Biochemist: How does a binder grip an exposed strand edge, satisfying its backbone hydrogen bonds while fitting the greasy and polar side chains around it? That is the problem posed by this SCP domain-containing protein from Methylocystis bryophila.

The target: MYRIGLSACAALVLAGCNSTEPASTGLLQPPEHHALESGGASLDENVAREMISLYRKTNGLAEVANDPALQKAAQFQANAMAEAGRLDHNVKGTFLKRIAACGRGRGYAVENVSAGYKSFDAALAGWRRSKLHNENLLEPHVRRMGIATAYAPEARYKVFWALIMSD

The starting 77-residue minibinder: MIKLLEEEKKIGDFTYIIRIEEIDGKIYEVSIVIPDNENIPVQSLAKLYIDENGNIKISIFHEVYDEKTGEWIPVKI

The two are predicted to dock like this:
Amino acid sequence: MYRIGLSACAALVLAGCNSTEPASTGLLQPPEHHALESGGASLDENVAREMISLYRKTNGLAEVANDPALQKAAQFQANAMAEAGRLDHNVKGTFLKRIAACGRGRGYAVENVSAGYKSFDAALAGWRRSKLHNENLLEPHVRRMGIATAYAPEARYKVFWALIMSD
Amino acid sequence: MIKLLEEEKKIGDFTYIIRIEEIDGKIYEVSIVIPDNENIPVQSLAKLYIDENGNIKISIFHEVYDEKTGEWIPVKI
């Protein structure tokens, strides 16, 4: 039975073997909560941006976009703190110099750093419960962000967090 | 950055490292918080803004968690 147009589509029963496509419930992958604790720290920056932007929007503020330069600065900061085993905004270069390196002189920048949170949900909740960290999340002048984690196997705290937001 | 002074203080369940730094000719005080209980997360924040005179202002706050209230309390030492 040669129905070329139909046979080609039906032979894509192999394309119907897109059963390699995870079920729509592929959200049950374990890597996030386990990887952060086990040293394979994996942060979904797009999810973090979406959650922070939703929180800002519910407070009447503009959404924020991921910025590659801010992400690079946040990663540098998280790594520096992980290597030092402590929170310190100036541990390896000052906050001012890190922000200046992200482009033209920015008028507003904020940074939240933490250690010991095991997921982004926990970090965000901890920042929201702090008056001053929450003020940074809700800074009206910022439009851009970068977020990173770093694993510190030899430190007291295993996971370090850095969030930078700027106009 | 030049460290001019570094002191360690224990306040409650936290150890503080208080550091005086010179950055570009200006003196800054920095506090670093180390809890005695590693199951308690630590956090700190910085703010940078340009004031009404065009000067760059930077503020840094370390916080301690108050288990009785469930709140983060800023500390400047």

Structural biologist: It lays its fourth strand along that edge, pairing with target residues from Gly107 to Ala115. All structures and binding changes here are computed, not measured. Each round mutates the incumbent, the best binder so far, and is compared with it.

Biochemist: What does Ile40→Leu + Ala46→Tyr + Glu63→Lys do? Ile40's backbone bonds to target Tyr157, Ala46 rests against target His89 and Phe95, and Glu63 hydrogen-bonds to target Ser130 and His133.

Structural biologist: The variant is predicted to bind far more weakly. Leu40 and Tyr46 keep those partners, but Lys63 loses both hydrogen bonds and the binder shifts. Crowding by tyrosine and the lost bonds may both contribute.

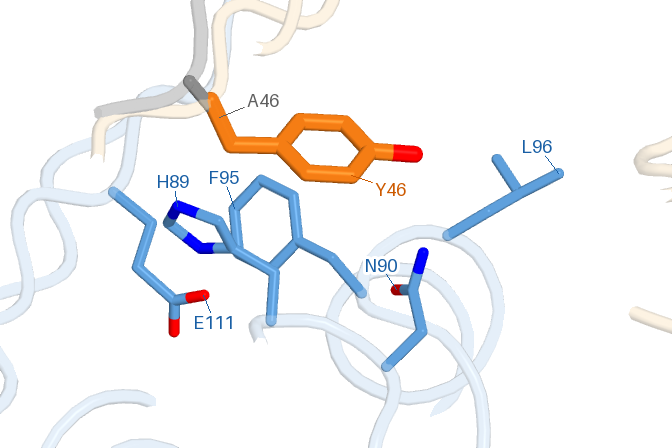
Ala46→Tyr near target His89 and Phe95, with the old side chain gray, the new one orange and target residues blue. Only one of the repeated predictions is pictured each time, with dashes for its possible hydrogen bonds; only those that persist from model to model count as bonds in the text.

Biochemist: And Pro41→Ile + Ala46→Lys? That changes the same alanine and a loop proline touching target Gly116 and Tyr117.

Structural biologist: Predicted binding is far weaker, and the binder cannot be placed reliably. Burying a long, charged side chain beside target Phe95 could be costly.

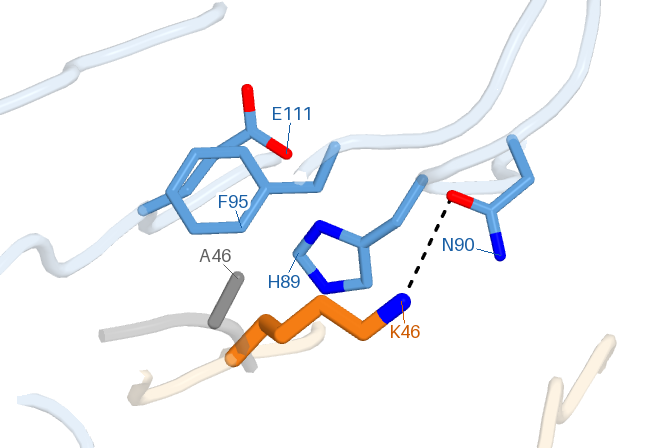
Ala46→Lys with target His89 and Phe95.

Biochemist: What about Pro41→Ala + Ser44→Val? Ser44 hydrogen-bonds to target His89 and, through its backbone, Val113 and His133.

Structural biologist: This is also predicted to bind far more weakly, with no trustworthy arrangement to inspect. Losing serine's hydroxyl or proline's rigidity might be responsible.

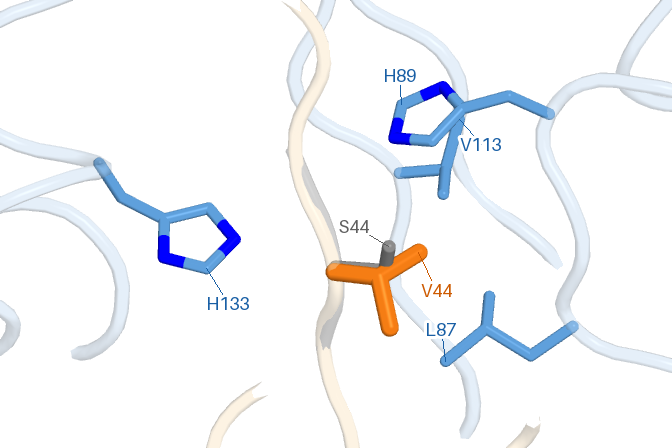
Ser44→Val with target His89, Val113 and His133.

Biochemist: Val30→Lys + Val42→Ile? Val30 has no steady partner, while Val42 lies against target Leu87, Ala115 and Tyr157.

Structural biologist: The pair is predicted to bind more tightly and becomes the incumbent. The binder shifts, Lys30 forms a salt bridge with target Asp88, and Ile42 keeps valine's partners. Charge pairing, fuller hydrophobic packing or both could explain it.

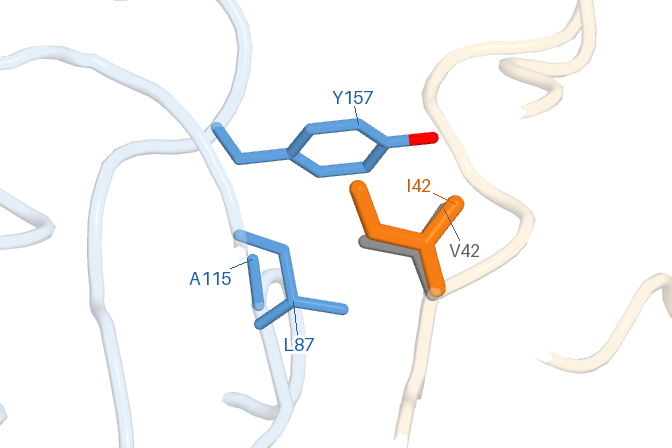
Val42→Ile with target Leu87, Ala115 and Tyr157.

Biochemist: How about Ile34→Met + Tyr49→Phe + Gly70→Gln? The first two touch target Arg156 and Tyr108 respectively, and the glycine grazes target Arg129.

Structural biologist: Predicted binding is about the same, so the incumbent stays. Met34 also reaches target Tyr157, Phe49 keeps its partner, and Gln70's backbone bonds to Arg129, apparently for little net gain.

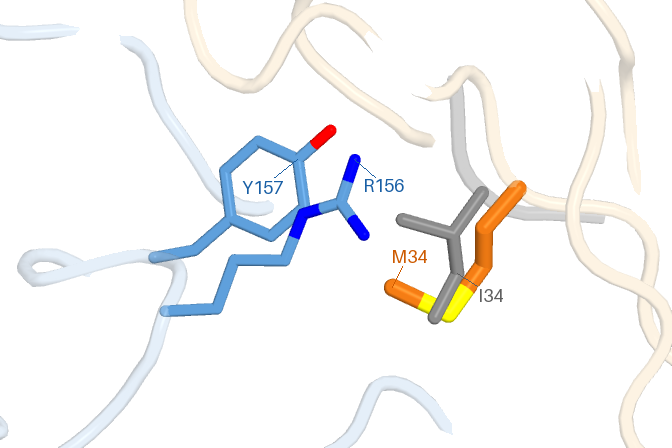
Ile34→Met with target Arg156 and Tyr157.

Biochemist: And Ile42→Phe + Gln43→Met? Ile42 occupies its hydrophobic patch, and Gln43 hydrogen-bonds to target Ser114, Tyr117 and the Gly126 backbone.

Structural biologist: That design is predicted to bind far more weakly. Phe42 loses packing against target Ala115, and Met43 fits among glutamine's neighbours without its hydrogen bonds. The ring may be too bulky, and polar partners may be left unsatisfied.

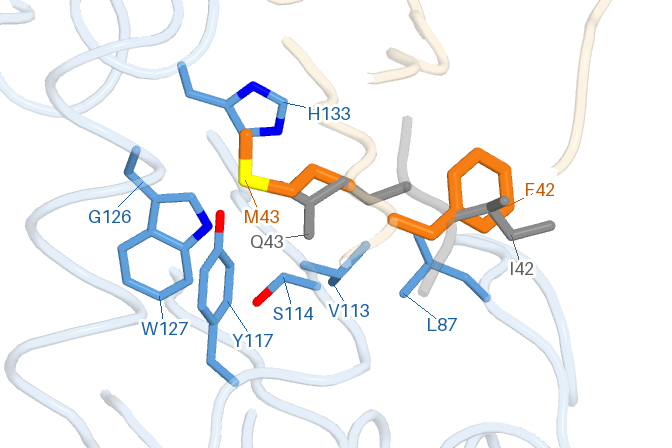
Ile42→Phe + Gln43→Met with target Leu87, Ser114 and Tyr117.

Biochemist: Glu38→Pro + Phe61→Tyr? Glu38 only brushes target Arg156 and Tyr157, and Phe61 leans on target Leu132.

Structural biologist: Tighter binding is predicted, and both mutations carry forward. Pro38 settles against Arg156, while Tyr61 stays on Leu132. Proline may steady the loop, though its contribution isn't isolated.

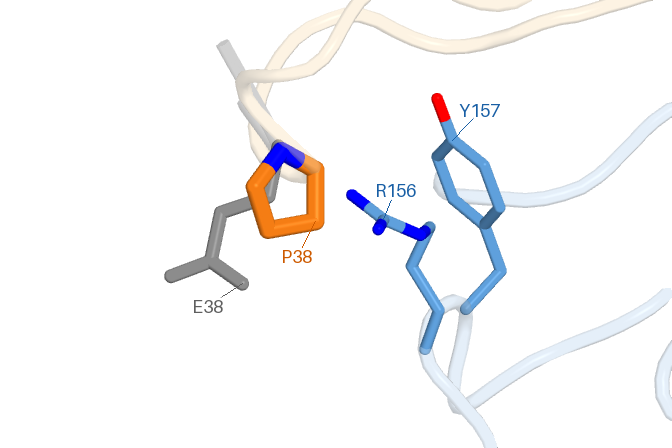
Glu38→Pro with target Arg156 and Tyr157.

Biochemist: What of Pro41→Val + Ala46→Ile? The proline still meets target Gly116 and Tyr117, the alanine His89 and Phe95.

Structural biologist: It is predicted to bind far more weakly. Both replacements keep those neighbours, but target His89 loses its bond to the backbone at binder position 46 and its contact with binder Ile60. Crowding again seems plausible, as does a looser loop.

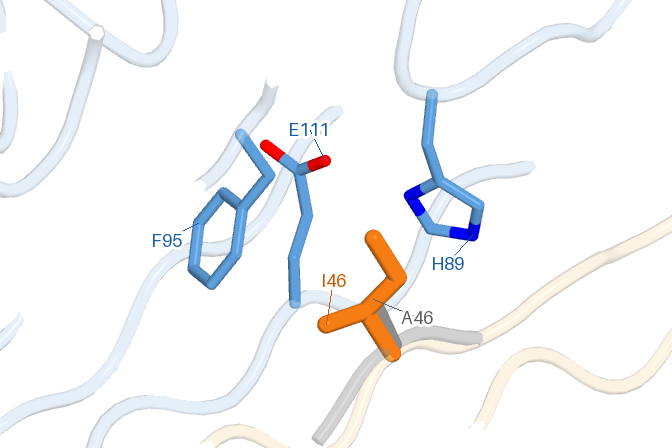
Ala46→Ile with target His89, Phe95 and Glu111.

Biochemist: Asp24→Glu + Tyr61→His + Glu67→Gly? Asp24 pairs with target Lys97, Tyr61 touches target Leu132, and Glu67 has no lasting contact.

Structural biologist: Predicted binding hardly changes, and the incumbent stands. Glu24 preserves the salt bridge, His61 the packing, and Gly67 stays unengaged, which probably explains the tie.

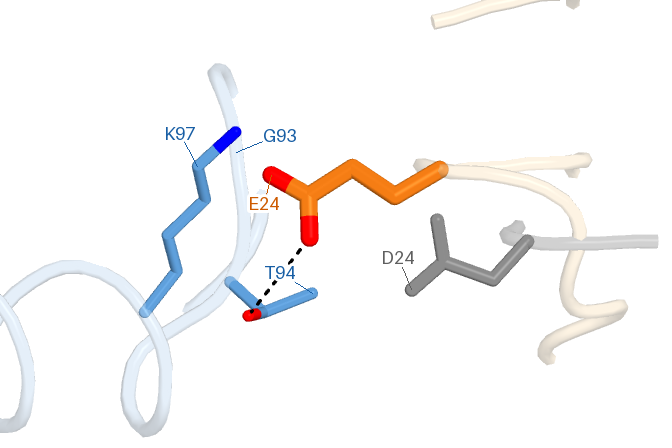
Asp24→Glu with target Thr94 and Lys97.

Biochemist: And Tyr61→Arg + Glu67→Met, at that same Leu132 contact and unengaged loop position?

Structural biologist: It is expected to bind about as tightly, so neither is kept. Met67 finds no steady partner, and Arg61 still lies on target Leu132, which seems to accept varied side chains.

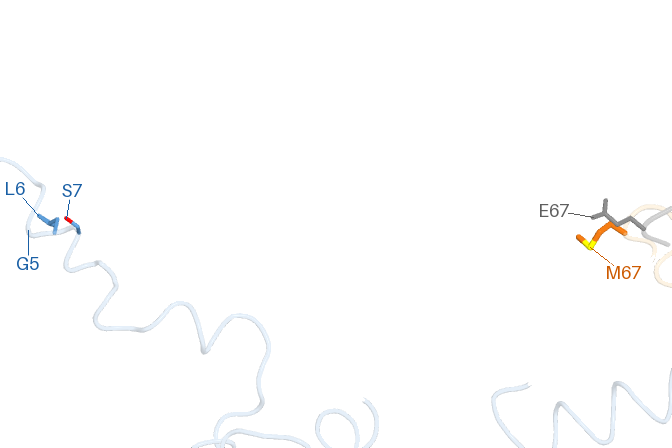
Glu67→Met with target Gly5, Leu6 and Ser7.

Biochemist: Ser44→Asp + Ile60→Tyr? Both old residues contact target His89, the serine by a hydrogen bond.

Structural biologist: Predicted binding is roughly level, leaving the incumbent in place. Asp44 loses that bond but keeps its backbone pairing, while Tyr60 adds a hydrogen bond to target Asn90. Loss and gain may cancel.

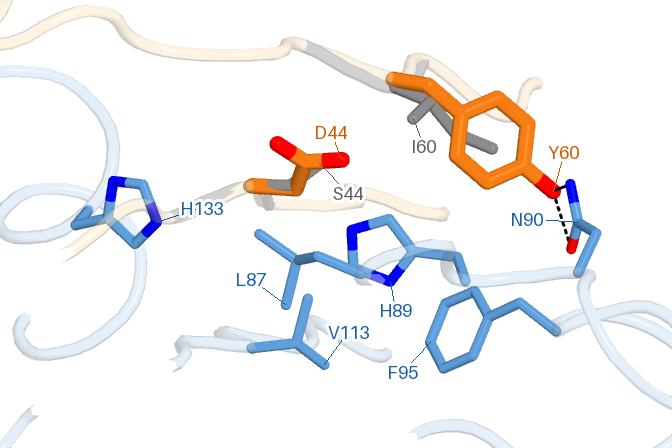
Ser44→Asp + Ile60→Tyr with target His89 and Asn90.

Biochemist: What about Arg19→Glu + Pro38→Thr + Glu63→Gln? Arg19 sits against the like-charged target Arg86, Pro38 touches target Arg156, and Glu63 bonds to target Ser130 and His133.

Structural biologist: This one is predicted to bind far more weakly. Gln63 keeps both bonds, and Thr38 touches target Arg156 and Tyr157. Glu19 pairs with Arg86 but approaches target Asp88, while binder Glu21 loses its own bridge to Arg86. Repulsion or loop flexibility may matter, but the contacts don't explain so large a drop.

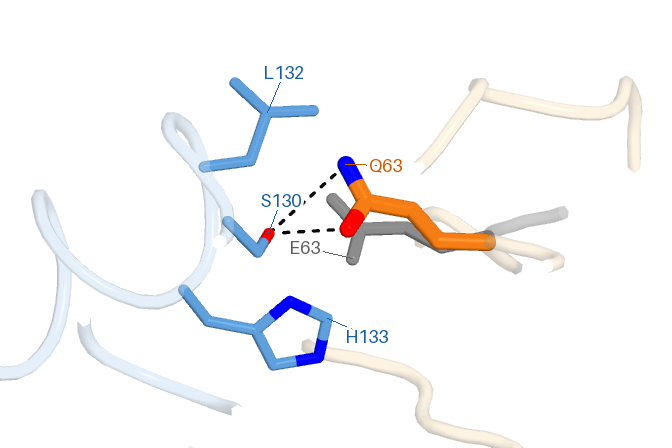
Glu63→Gln with target Ser130 and His133.

Biochemist: Ile18→Tyr + Tyr28→Phe + Glu63→Asp? Only Glu63, with those hydrogen bonds, engages the target steadily.

Structural biologist: The trio is predicted to bind more tightly and becomes the incumbent. Asp63 retains the bonds, Tyr18 stays unengaged, and Phe28 meets target Asn90 and Thr94. Binder Ile23 and Asp24 gain contacts nearby, so closer packing on that target loop may be the reason.

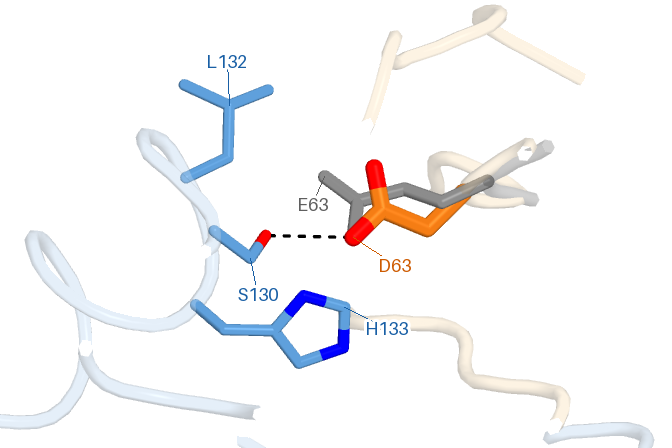
Glu63→Asp with target Ser130 and His133.

Biochemist: And Asp36→Glu + Pro41→Arg + Ile42→Met? Asp36's backbone bonds to target Arg156, Pro41 touches target Tyr117, and Ile42 fills its patch.

Structural biologist: Far weaker binding is predicted. Glu36 forms a salt bridge with Arg156 and Arg41 bonds to target Gly116, but Met42 loses packing against target Ala115 and Tyr157. The new polar contacts perhaps cannot repay a poorer hydrophobic fit and the missing proline.

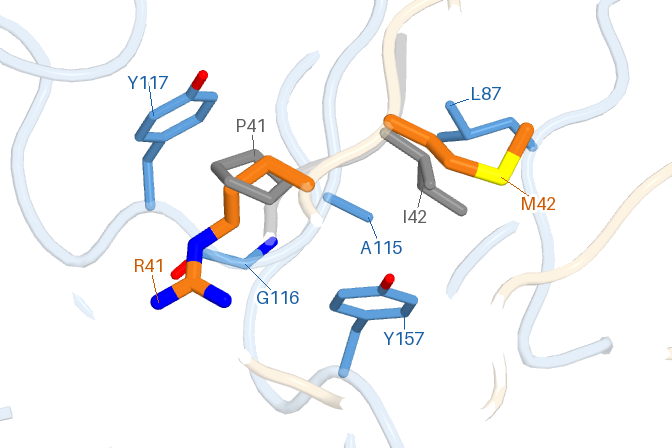
Pro41→Arg + Ile42→Met with target Ala115, Gly116 and Tyr157.

Biochemist: Glu21→Tyr + Ile23→Ala + Lys47→His? Glu21 pairs with target Arg86, Ile23 covers target Asn90, Gly93 and Thr94, and Lys47 bonds to target Glu135 and Asn136.

Structural biologist: It is predicted to bind more weakly. The binder shifts, with Tyr21 hydrogen-bonding to target Asp88 and His47 to target Glu139. Both salt bridges vanish and Ala23 scarcely reaches the target, losses that probably outweigh the gains.

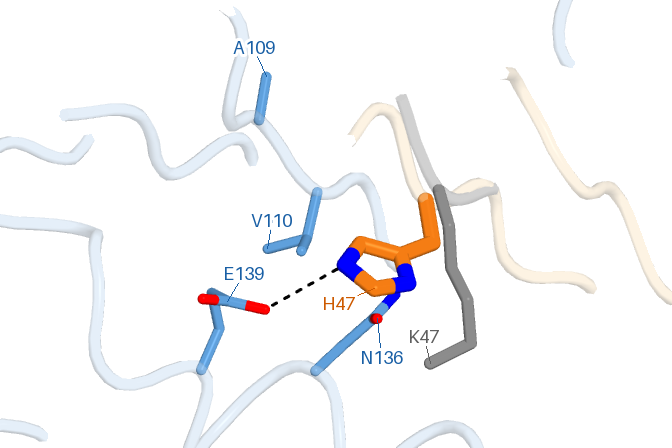
Lys47→His with target Val110, Asn136 and Glu139.

Biochemist: Which design comes out best?

Structural biologist: The one carrying Ile18→Tyr + Tyr28→Phe + Val30→Lys + Glu38→Pro + Val42→Ile + Phe61→Tyr + Glu63→Asp. It is predicted to bind far more tightly than the start, with a confidently modelled interface.

Its sequence: MIKLLEEEKKIGDFTYIYRIEEIDGKIFEKSIVIPDNPNIPIQSLAKLYIDENGNIKISIYHDVYDEKTGEWIPVKI

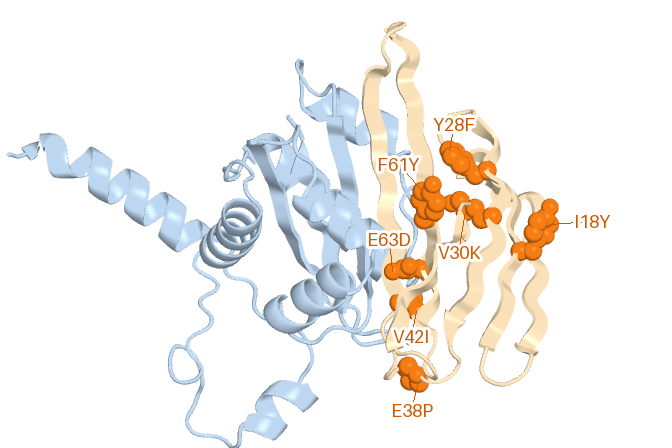
The final complex, with the target pale blue, the binder pale orange and changed side chains as orange spheres.

Biochemist: So what does this target want?

Structural biologist: The predictions favor a paired binder strand from position 42 to 50, with a branched aliphatic residue at 42, hydrogen-bonding glutamine at 43, small alanine at 46, lysine at 47 facing target Glu135, and leucine at 48 against target Phe95 and Leu96. Around it, they favor prolines at 38 and 41, hydrophobic residues at 23 and 28, lysine at 30 and an acid at 63, while 61 is tolerant.

They argue against bulk at 46, phenylalanine or methionine at 42, and giving up the hydrogen bonds at 43 or the salt bridges at 21 and 47. Because mutations always come in groups here, each preference remains an inference.